The target was 8-oxo-dGTP diphosphatase.

Target sequence: MAMIKVTCGIIVNDEDKVFLCRRNPEKSMGGYWEFPGGKVEEGESYEECLKRELLEELDMDVRVKDHFITVQHDYGTFEIELIAFICHFQTSSFALMDHDRYEWVKVSNLLDKELAPADVPIWNSLIARVS

Starting minibinder sequence: NIYAEMKLSPEERAKYVESLALKVDSPGAYFRLGQIYQKYKALGNLTKEENKEMVEELLEVVAQ

A model of the two together, with the target as the first chain:
């Protein structure tokens, strides 16, 4: 049974807002908002993966800071391990390669978005820490 | 797609979905593959039509 490692970034700017992006409505799970990231490739660290994915998807540069939470999802015949890092935003052109929208959101407003189901435990943990 | 025309055992079905999970790169796609797997697993033995429908749903996820 496969265990697939996936990283994502909780990207924070100087206003303490968190970056969210919405998957292109034409794609599977389109219209959901998510933390950007992707699958860890063989031979790369989590930091290398996250920086590569953010550059590819968003033309974005970040400083990867602390591990925040790791969530395991069991989908029956395979599992994922979703590994979230706090990142500090540096620069981006906001070229959207896989998404159609983005927004900087206060943590208190995260529940105003229709969130990707796999990210929900991360959202809940963030909200609990600011409540 | 040849899997749409096959009779897949429950074990073969599980391995097929696992193989597709290795081809995608998003939490949304993993979630959807899981939903489809559980939906058709709940039906037990599949008719030829149900198997074809399952494969089509799975491939739609992978095509993203």
């Amino acid at each position: 049974m496969a265990m697939i490692k996936v990283t994502c970034g909780i990207i924070v700017n100087d206003e303490d807002k968190v970056f969210l992006c919405r998957r292109n409505p034409e794609k599977s799970m389109g219209g959901y908002w998510e933390f950007p990231g992707g699958k860890v490739e063989e031979g790369e660290s989590y930091e290398e993966c996250l920086k590569r994915e953010l550059l590819e998807e968003l033309d974005m540069d970040v400083r990867v800071k602390d591990h925040f939470i790791t969530v395991q999802h069991d989908y029956g015949t395979f599992e994922i391990e979703l590994i979230a890092f706090i990142c500090h935003f540096q620069t981006s052109s906001f070229a959207l390669m896989d998404h159609d929208r983005y927004e900087w959101v206060k943590v208190s407003n995260l529940l105003d978005k229709e969130l990707a189901p796999a990210d929900v435990p991360i959202w809940n943990s963030l909200i609990a820490r600011v409540s | 797609n040849i899997y749409a025309e096959m009779k897949l055992s429950p074990e073969e079905r599980a391995k097929y979905v696992e193989s597709l999970a290795l081809k995608v790169d998003s939490p949304g796609a993993y979630f959807r593959l899981g939903q489809i797997y559980q939906k058709y697993k709940a039906l037990g033995n599949l008719t030829k039509e149900e198997n074809k429908e399952m494969v089509e749903e799975l491939l739609e996820v992978v095509a993203q």

All structures and binding outcomes described here were predicted by computation, and none was measured in an experiment.

The first mutant changed A to S at position 29, in the binder's second helix. According to the prediction, it held the target no better or worse than the starting design, which remained the template. The alanine had grazed target M29, while the serine grazed target R23. Binder S26 gained a hydrogen bond to that arginine, without evident benefit.

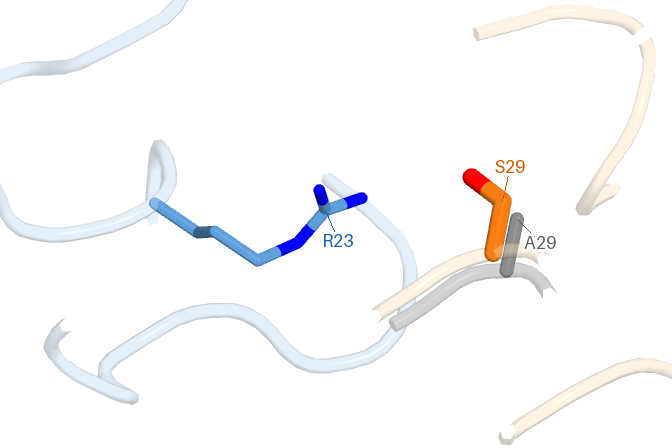
A to S at position 29 is shown near target R23, with the old side chain in gray, the new one in orange and target residues in blue. The close-ups each come from a single predicted structure, whose polar contacts are dashed; some don't hold up in repeat predictions, and the text doesn't count them.

The predicted effect of G to Y at position 34, also in the second helix, was neutral. The glycine had only brushed target Y75 and F78, whereas the new ring lay against Y75. Losses elsewhere may have offset this gain, since binder A14 gave up its backbone hydrogen bond to target T77 and binder V17 left target F78.

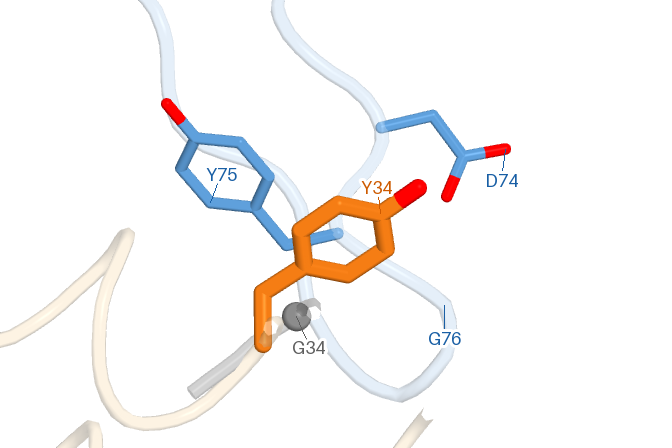
G to Y at position 34 is shown with target D74, Y75 and G76.

Introducing G to L at position 34 greatly lowered the predicted affinity. The mutant could not be placed reliably on the target, so there were no new contacts to interpret. Size alone was an unlikely cause, given that tyrosine had been tolerated. Perhaps a flat ring could fit beside target Y75 where a branched side chain could not.

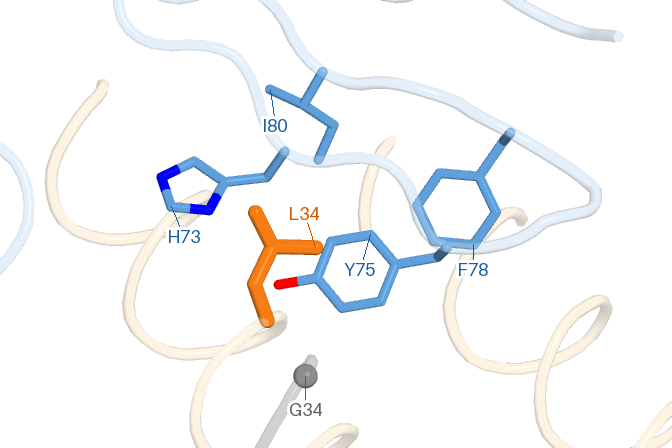
G to L at position 34 is shown with target H73, Y75, F78 and I80.

According to the prediction, P to R at position 27, in the second helix, made the binder far better at holding the target. The proline had rested on target V6. The arginine lay along target E34 and L82, formed salt bridges with target E34 and D119, and donated a hydrogen bond to the backbone of target F35. Nearby, the backbone of binder V24 bonded to target K39, and binder D25 met target G38. A long side chain with a positive tip probably suited this site because it could pass nonpolar surface and reach the acidic groups. This mutant became the template.

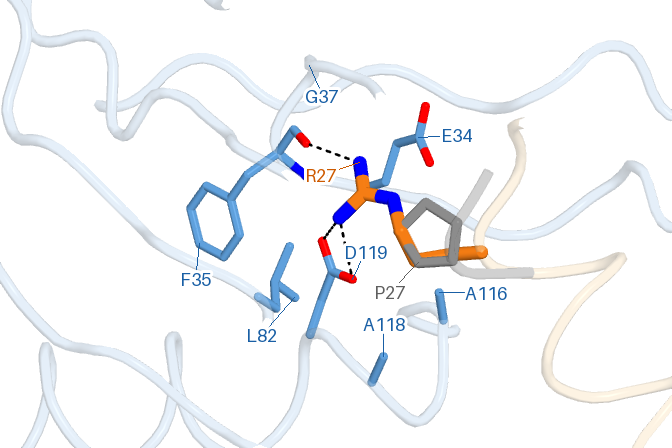
P to R at position 27 is shown with target residues including E34, F35, L82 and D119.

The computed effect of Y to F at position 30, in the second helix, was strongly detrimental. The ring stayed against target I4, Y75, F78 and I80 but lost target V6, and binder D25 lost its hydrogen bond to the backbone of target K39. Phenylalanine lacks only the hydroxyl of tyrosine, so that group may have helped to seat the ring and the neighboring binder loop.

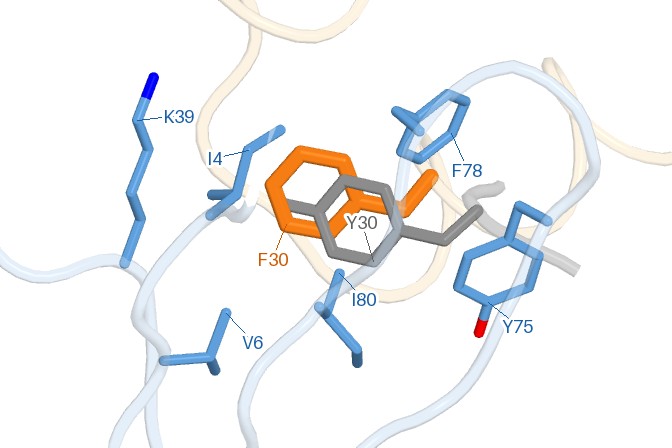
Y to F at position 30 is shown with target I4, V6, K39, Y75, F78 and I80.

Introducing K to D at position 23, in the first helix, lowered the expected affinity. The lysine had made glancing contact with target K39, and the aspartate made no lasting contact. Binder D25 also came away from target G38 and K39. Aspartate favors helices poorly and placed another negative charge near binder D25, and either property could have unsettled the loop.

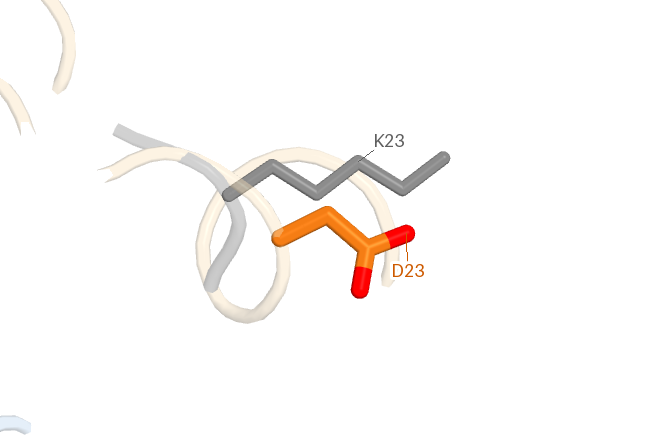
K to D at position 23 is shown, with no target residue close enough to draw.

In the prediction, E to K at position 18, in the first helix, left the binder far worse at holding the target. The glutamate had lain against target M1 and A2 and accepted a hydrogen bond from the A2 backbone. The lysine side chain, unable to accept such a bond, merely skimmed target T77 and F78. Losing this attachment probably contributed, as may the loss of the bond from binder D25 to target K39.

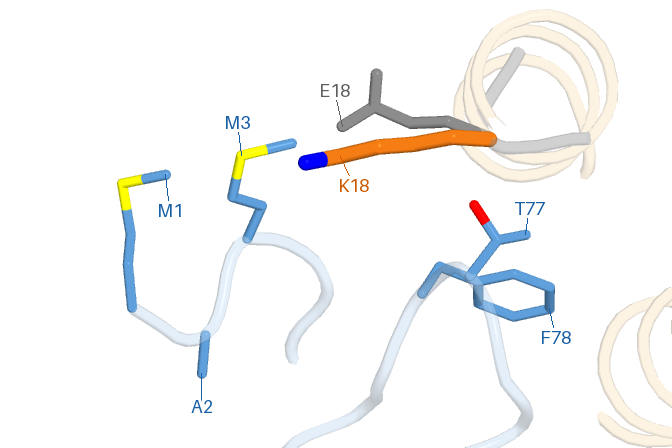
E to K at position 18 is shown with target M1, A2, M3, T77 and F78.

The modelled effect of K to Q at position 23 was neutral. Glutamine touched target K39 as lightly as lysine had, and the other contacts held. The positive charge therefore seemed dispensable, suggesting that the earlier penalty at this position arose from aspartate itself. The template kept its lysine.

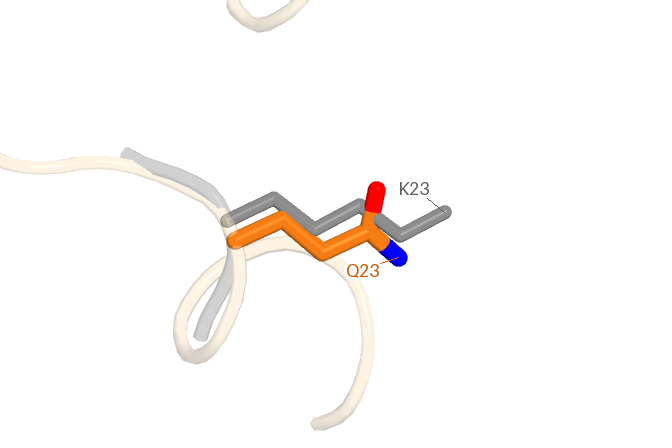
K to Q at position 23 is shown, with no target residue near enough to appear.

Introducing D to S at position 25, in the loop between the first two helices, lowered the predicted affinity. The aspartate had contacted target G38 and K39 and formed a hydrogen bond with the K39 backbone. Serine stayed against K39 but lost the rest. Although the substitution removed a negative charge near target E53, the hydrogen bond and fit apparently mattered more than that repulsion.

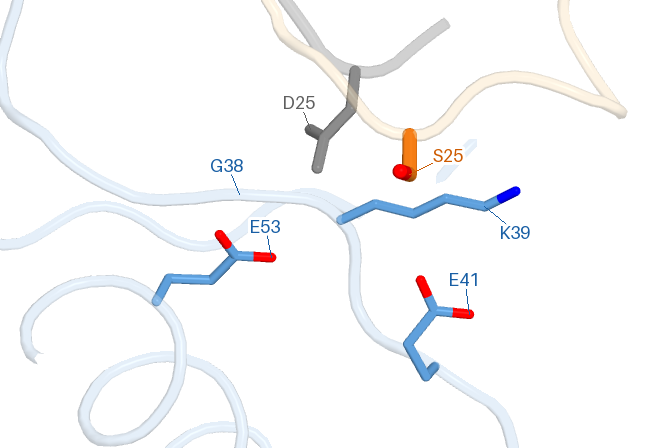
D to S at position 25 is shown with target G38, K39, E41 and E53.

According to the prediction, R to V at position 27 made the binder worse at holding the target. Valine found nonpolar contacts with target L82 and A118, but gave up the salt bridges to target E34 and D119 and the hydrogen bond to target F35. This supported the inference that the site rewarded charge and reach more than nonpolar contact alone.

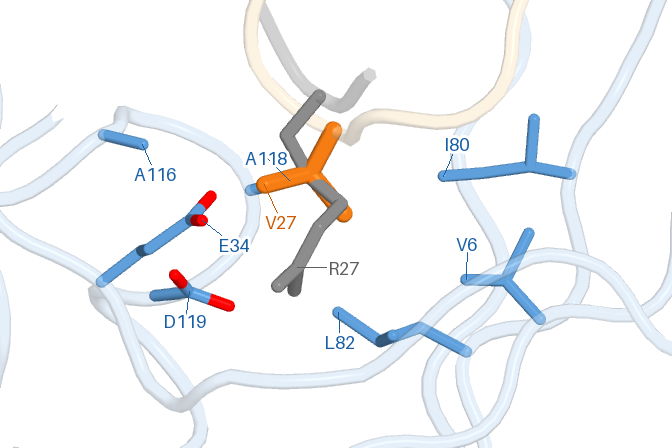
R to V at position 27 is shown with target residues including E34, L82, A118 and D119.

The predicted effect of M to K at position 6, in a loop near the binder's amino terminus, was favorable. Neither residue made lasting contact with the target, and the only interface change was that binder Y30 left target V6, so the contacts did not explain the gain. This mutant, carrying both K6 and R27, became the template.

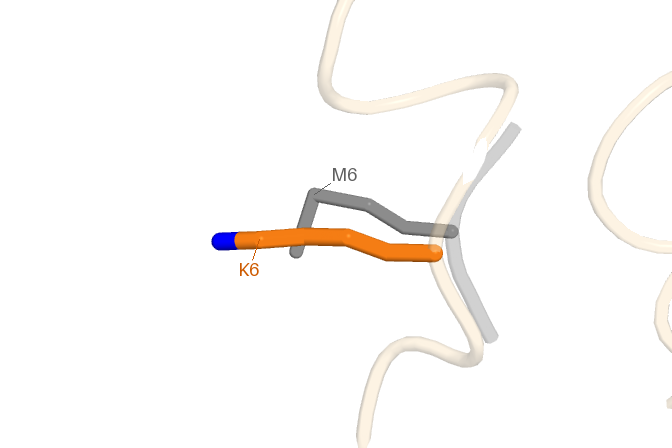
M to K at position 6 is shown, with no target residue within drawing range.

Introducing N to D at position 45, in a binder loop, greatly lowered the computed affinity. Neither the amide nor the acid engaged the target steadily, and the contacts offered no explanation for so large an effect.

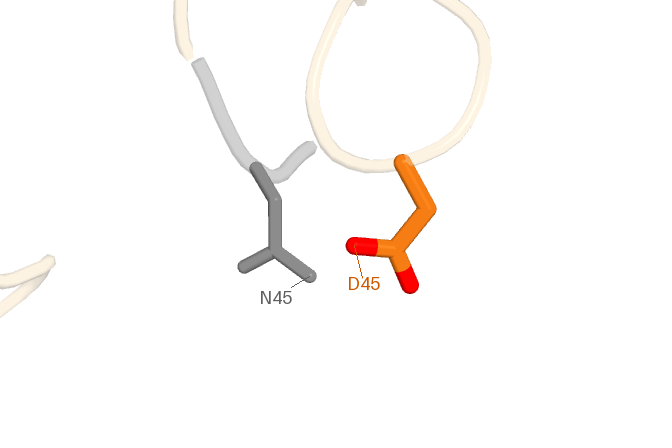
N to D at position 45 is shown with the old binder laid onto the new pose and no target residue close enough to draw.

In the prediction, A to D at position 29 weakened the binder's hold on the target. The aspartate exchanged a faint contact with target M29 for a hydrogen bond to target S28, but binder V24 and D25 lost their hydrogen bonds to target K39. A side chain larger than alanine or serine may have shifted the adjacent loop, costing more than the new bond supplied.

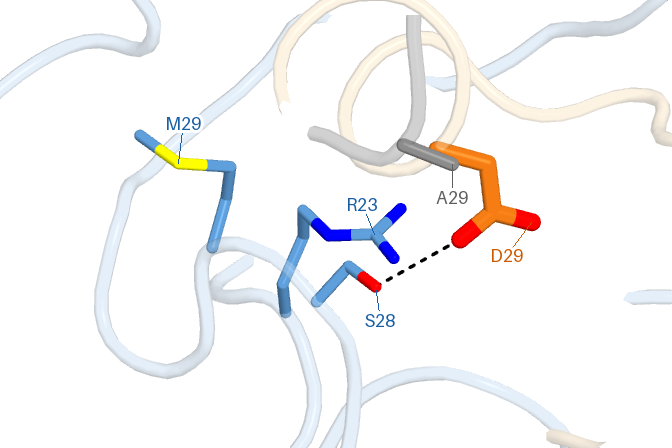
A to D at position 29 is shown with target R23, S28 and M29.

The computed effect of Y to F at position 30, now made in the template carrying K6, was detrimental. Both rings contacted target I4, Y75, F78 and I80, yet binder D25 again lost its hydrogen bond to target K39. Because this template already lacked the contact between binder Y30 and target V6, a disturbed loop was the more consistent explanation for the two results.

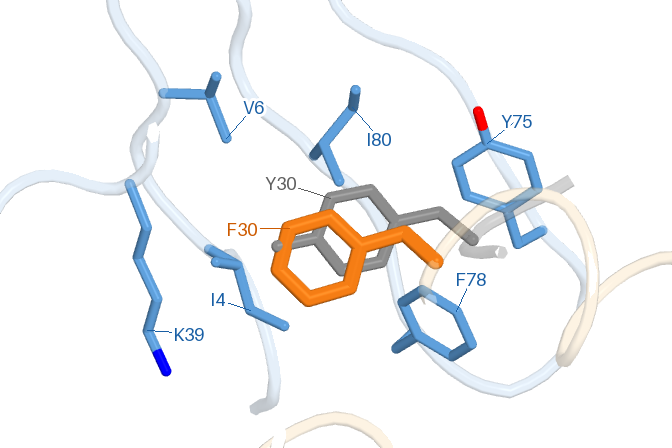
Y to F at position 30 is shown among target I4, V6, K39, Y75, F78 and I80.

Introducing V to R at position 61, in the third helix, lowered the expected affinity. Both side chains rested against target M29, so the contacts did not reveal the cause. A compact nonpolar residue may simply have been a better partner for methionine than a flexible, charged one.

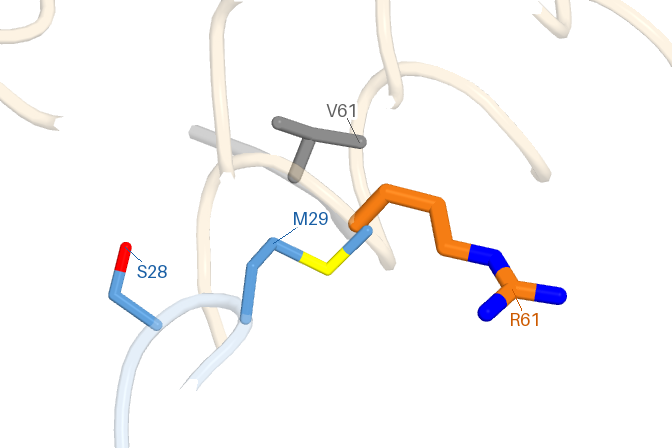
V to R at position 61 is shown with target S28 and M29.

According to the prediction, E to D at position 60, also in the third helix, left the binder no better or worse at holding the target. The glutamate's backbone had formed a hydrogen bond with target S28, which the aspartate only grazed. That bond thus appeared to be dispensable, and the template was unchanged.

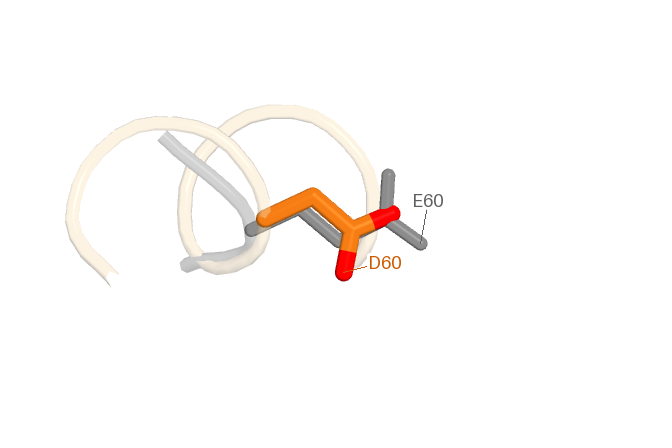
E to D at position 60 is shown, with no target residue near enough to draw.

The modelled effect of A to L at position 29 was detrimental. Leucine brushed target S28 in place of target M29, while binder D25 came away from target K39 and binder Y30 from target Y75. With serine tolerated and both aspartate and leucine penalized, this position seemed to need a small side chain.

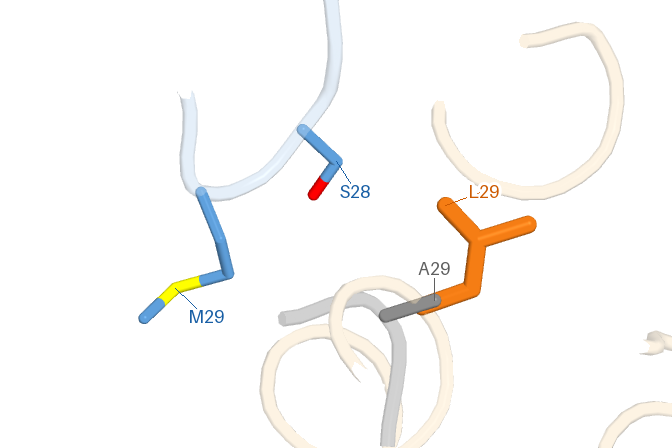
A to L at position 29 is shown with target S28 and M29.

Introducing E to L at position 60 lowered the predicted affinity. The backbone bond to target S28 disappeared, leucine found no stable partner, and binder V24 and D25 lost their hydrogen bonds to target K39. Aspartate had given up the same S28 bond without penalty, so the likelier cause was the replacement of an acidic side chain by a nonpolar one.

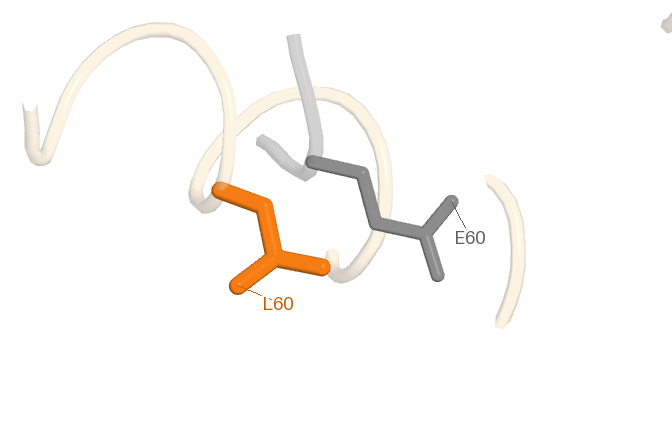
E to L at position 60 is shown, with no target residue close enough to appear.

In the prediction, F to W at position 31, in the second helix, left the binder's hold on the target about the same. Tryptophan lay against target Y75 and P117 just as phenylalanine had. The site apparently accommodated the larger ring without rewarding it, and the substitution was not carried forward.

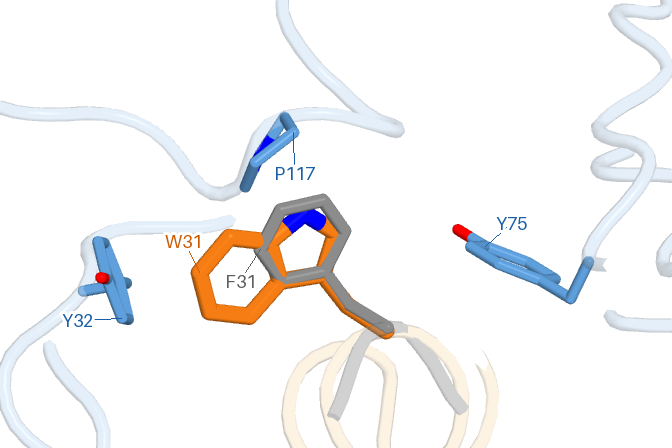
F to W at position 31 is shown with target Y32, Y75 and P117.

The best design combined P to R at position 27 with M to K at position 6. It was predicted to bind far better than the starting design, and its interface was modelled with confidence.

Final sequence: NIYAEKKLSPEERAKYVESLALKVDSRGAYFRLGQIYQKYKALGNLTKEENKEMVEELLEVVAQ

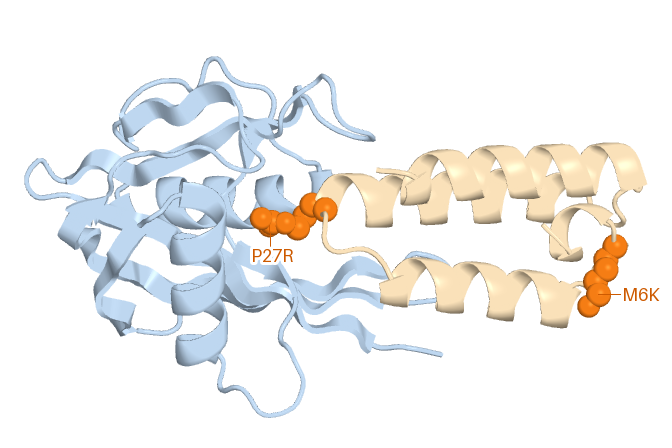
The whole final complex is shown with the target in pale blue, the binder in pale orange and the substituted binder side chains, K6 and R27, as orange spheres.

Against this target, the predictions favored arginine at binder position 27, paired with target E34 and D119. They favored hydrogen bond acceptors facing the target's backbone, namely binder E18 at target A2 and binder D25 at target K39. Every mutant seen to lose the latter bond was predicted to bind worse. The nonpolar interface centered on binder Y30, preferably with its hydroxyl, against target I4, Y75, F78 and I80. It was supported by an aromatic ring at binder position 31 and by valine at position 61. Binder V17, A21, L22, L33 and Y37 also contacted the target but were never varied.

The predictions further favored a small residue at binder position 29, an acidic one at 60 and, for reasons the contacts did not show, lysine at 6 and asparagine at 45. They disfavored lysine at 18, serine at 25, proline or valine at 27, phenylalanine at 30 and arginine at 61, along with aspartate at 23, 29 or 45 and leucine at 29, 34 or 60.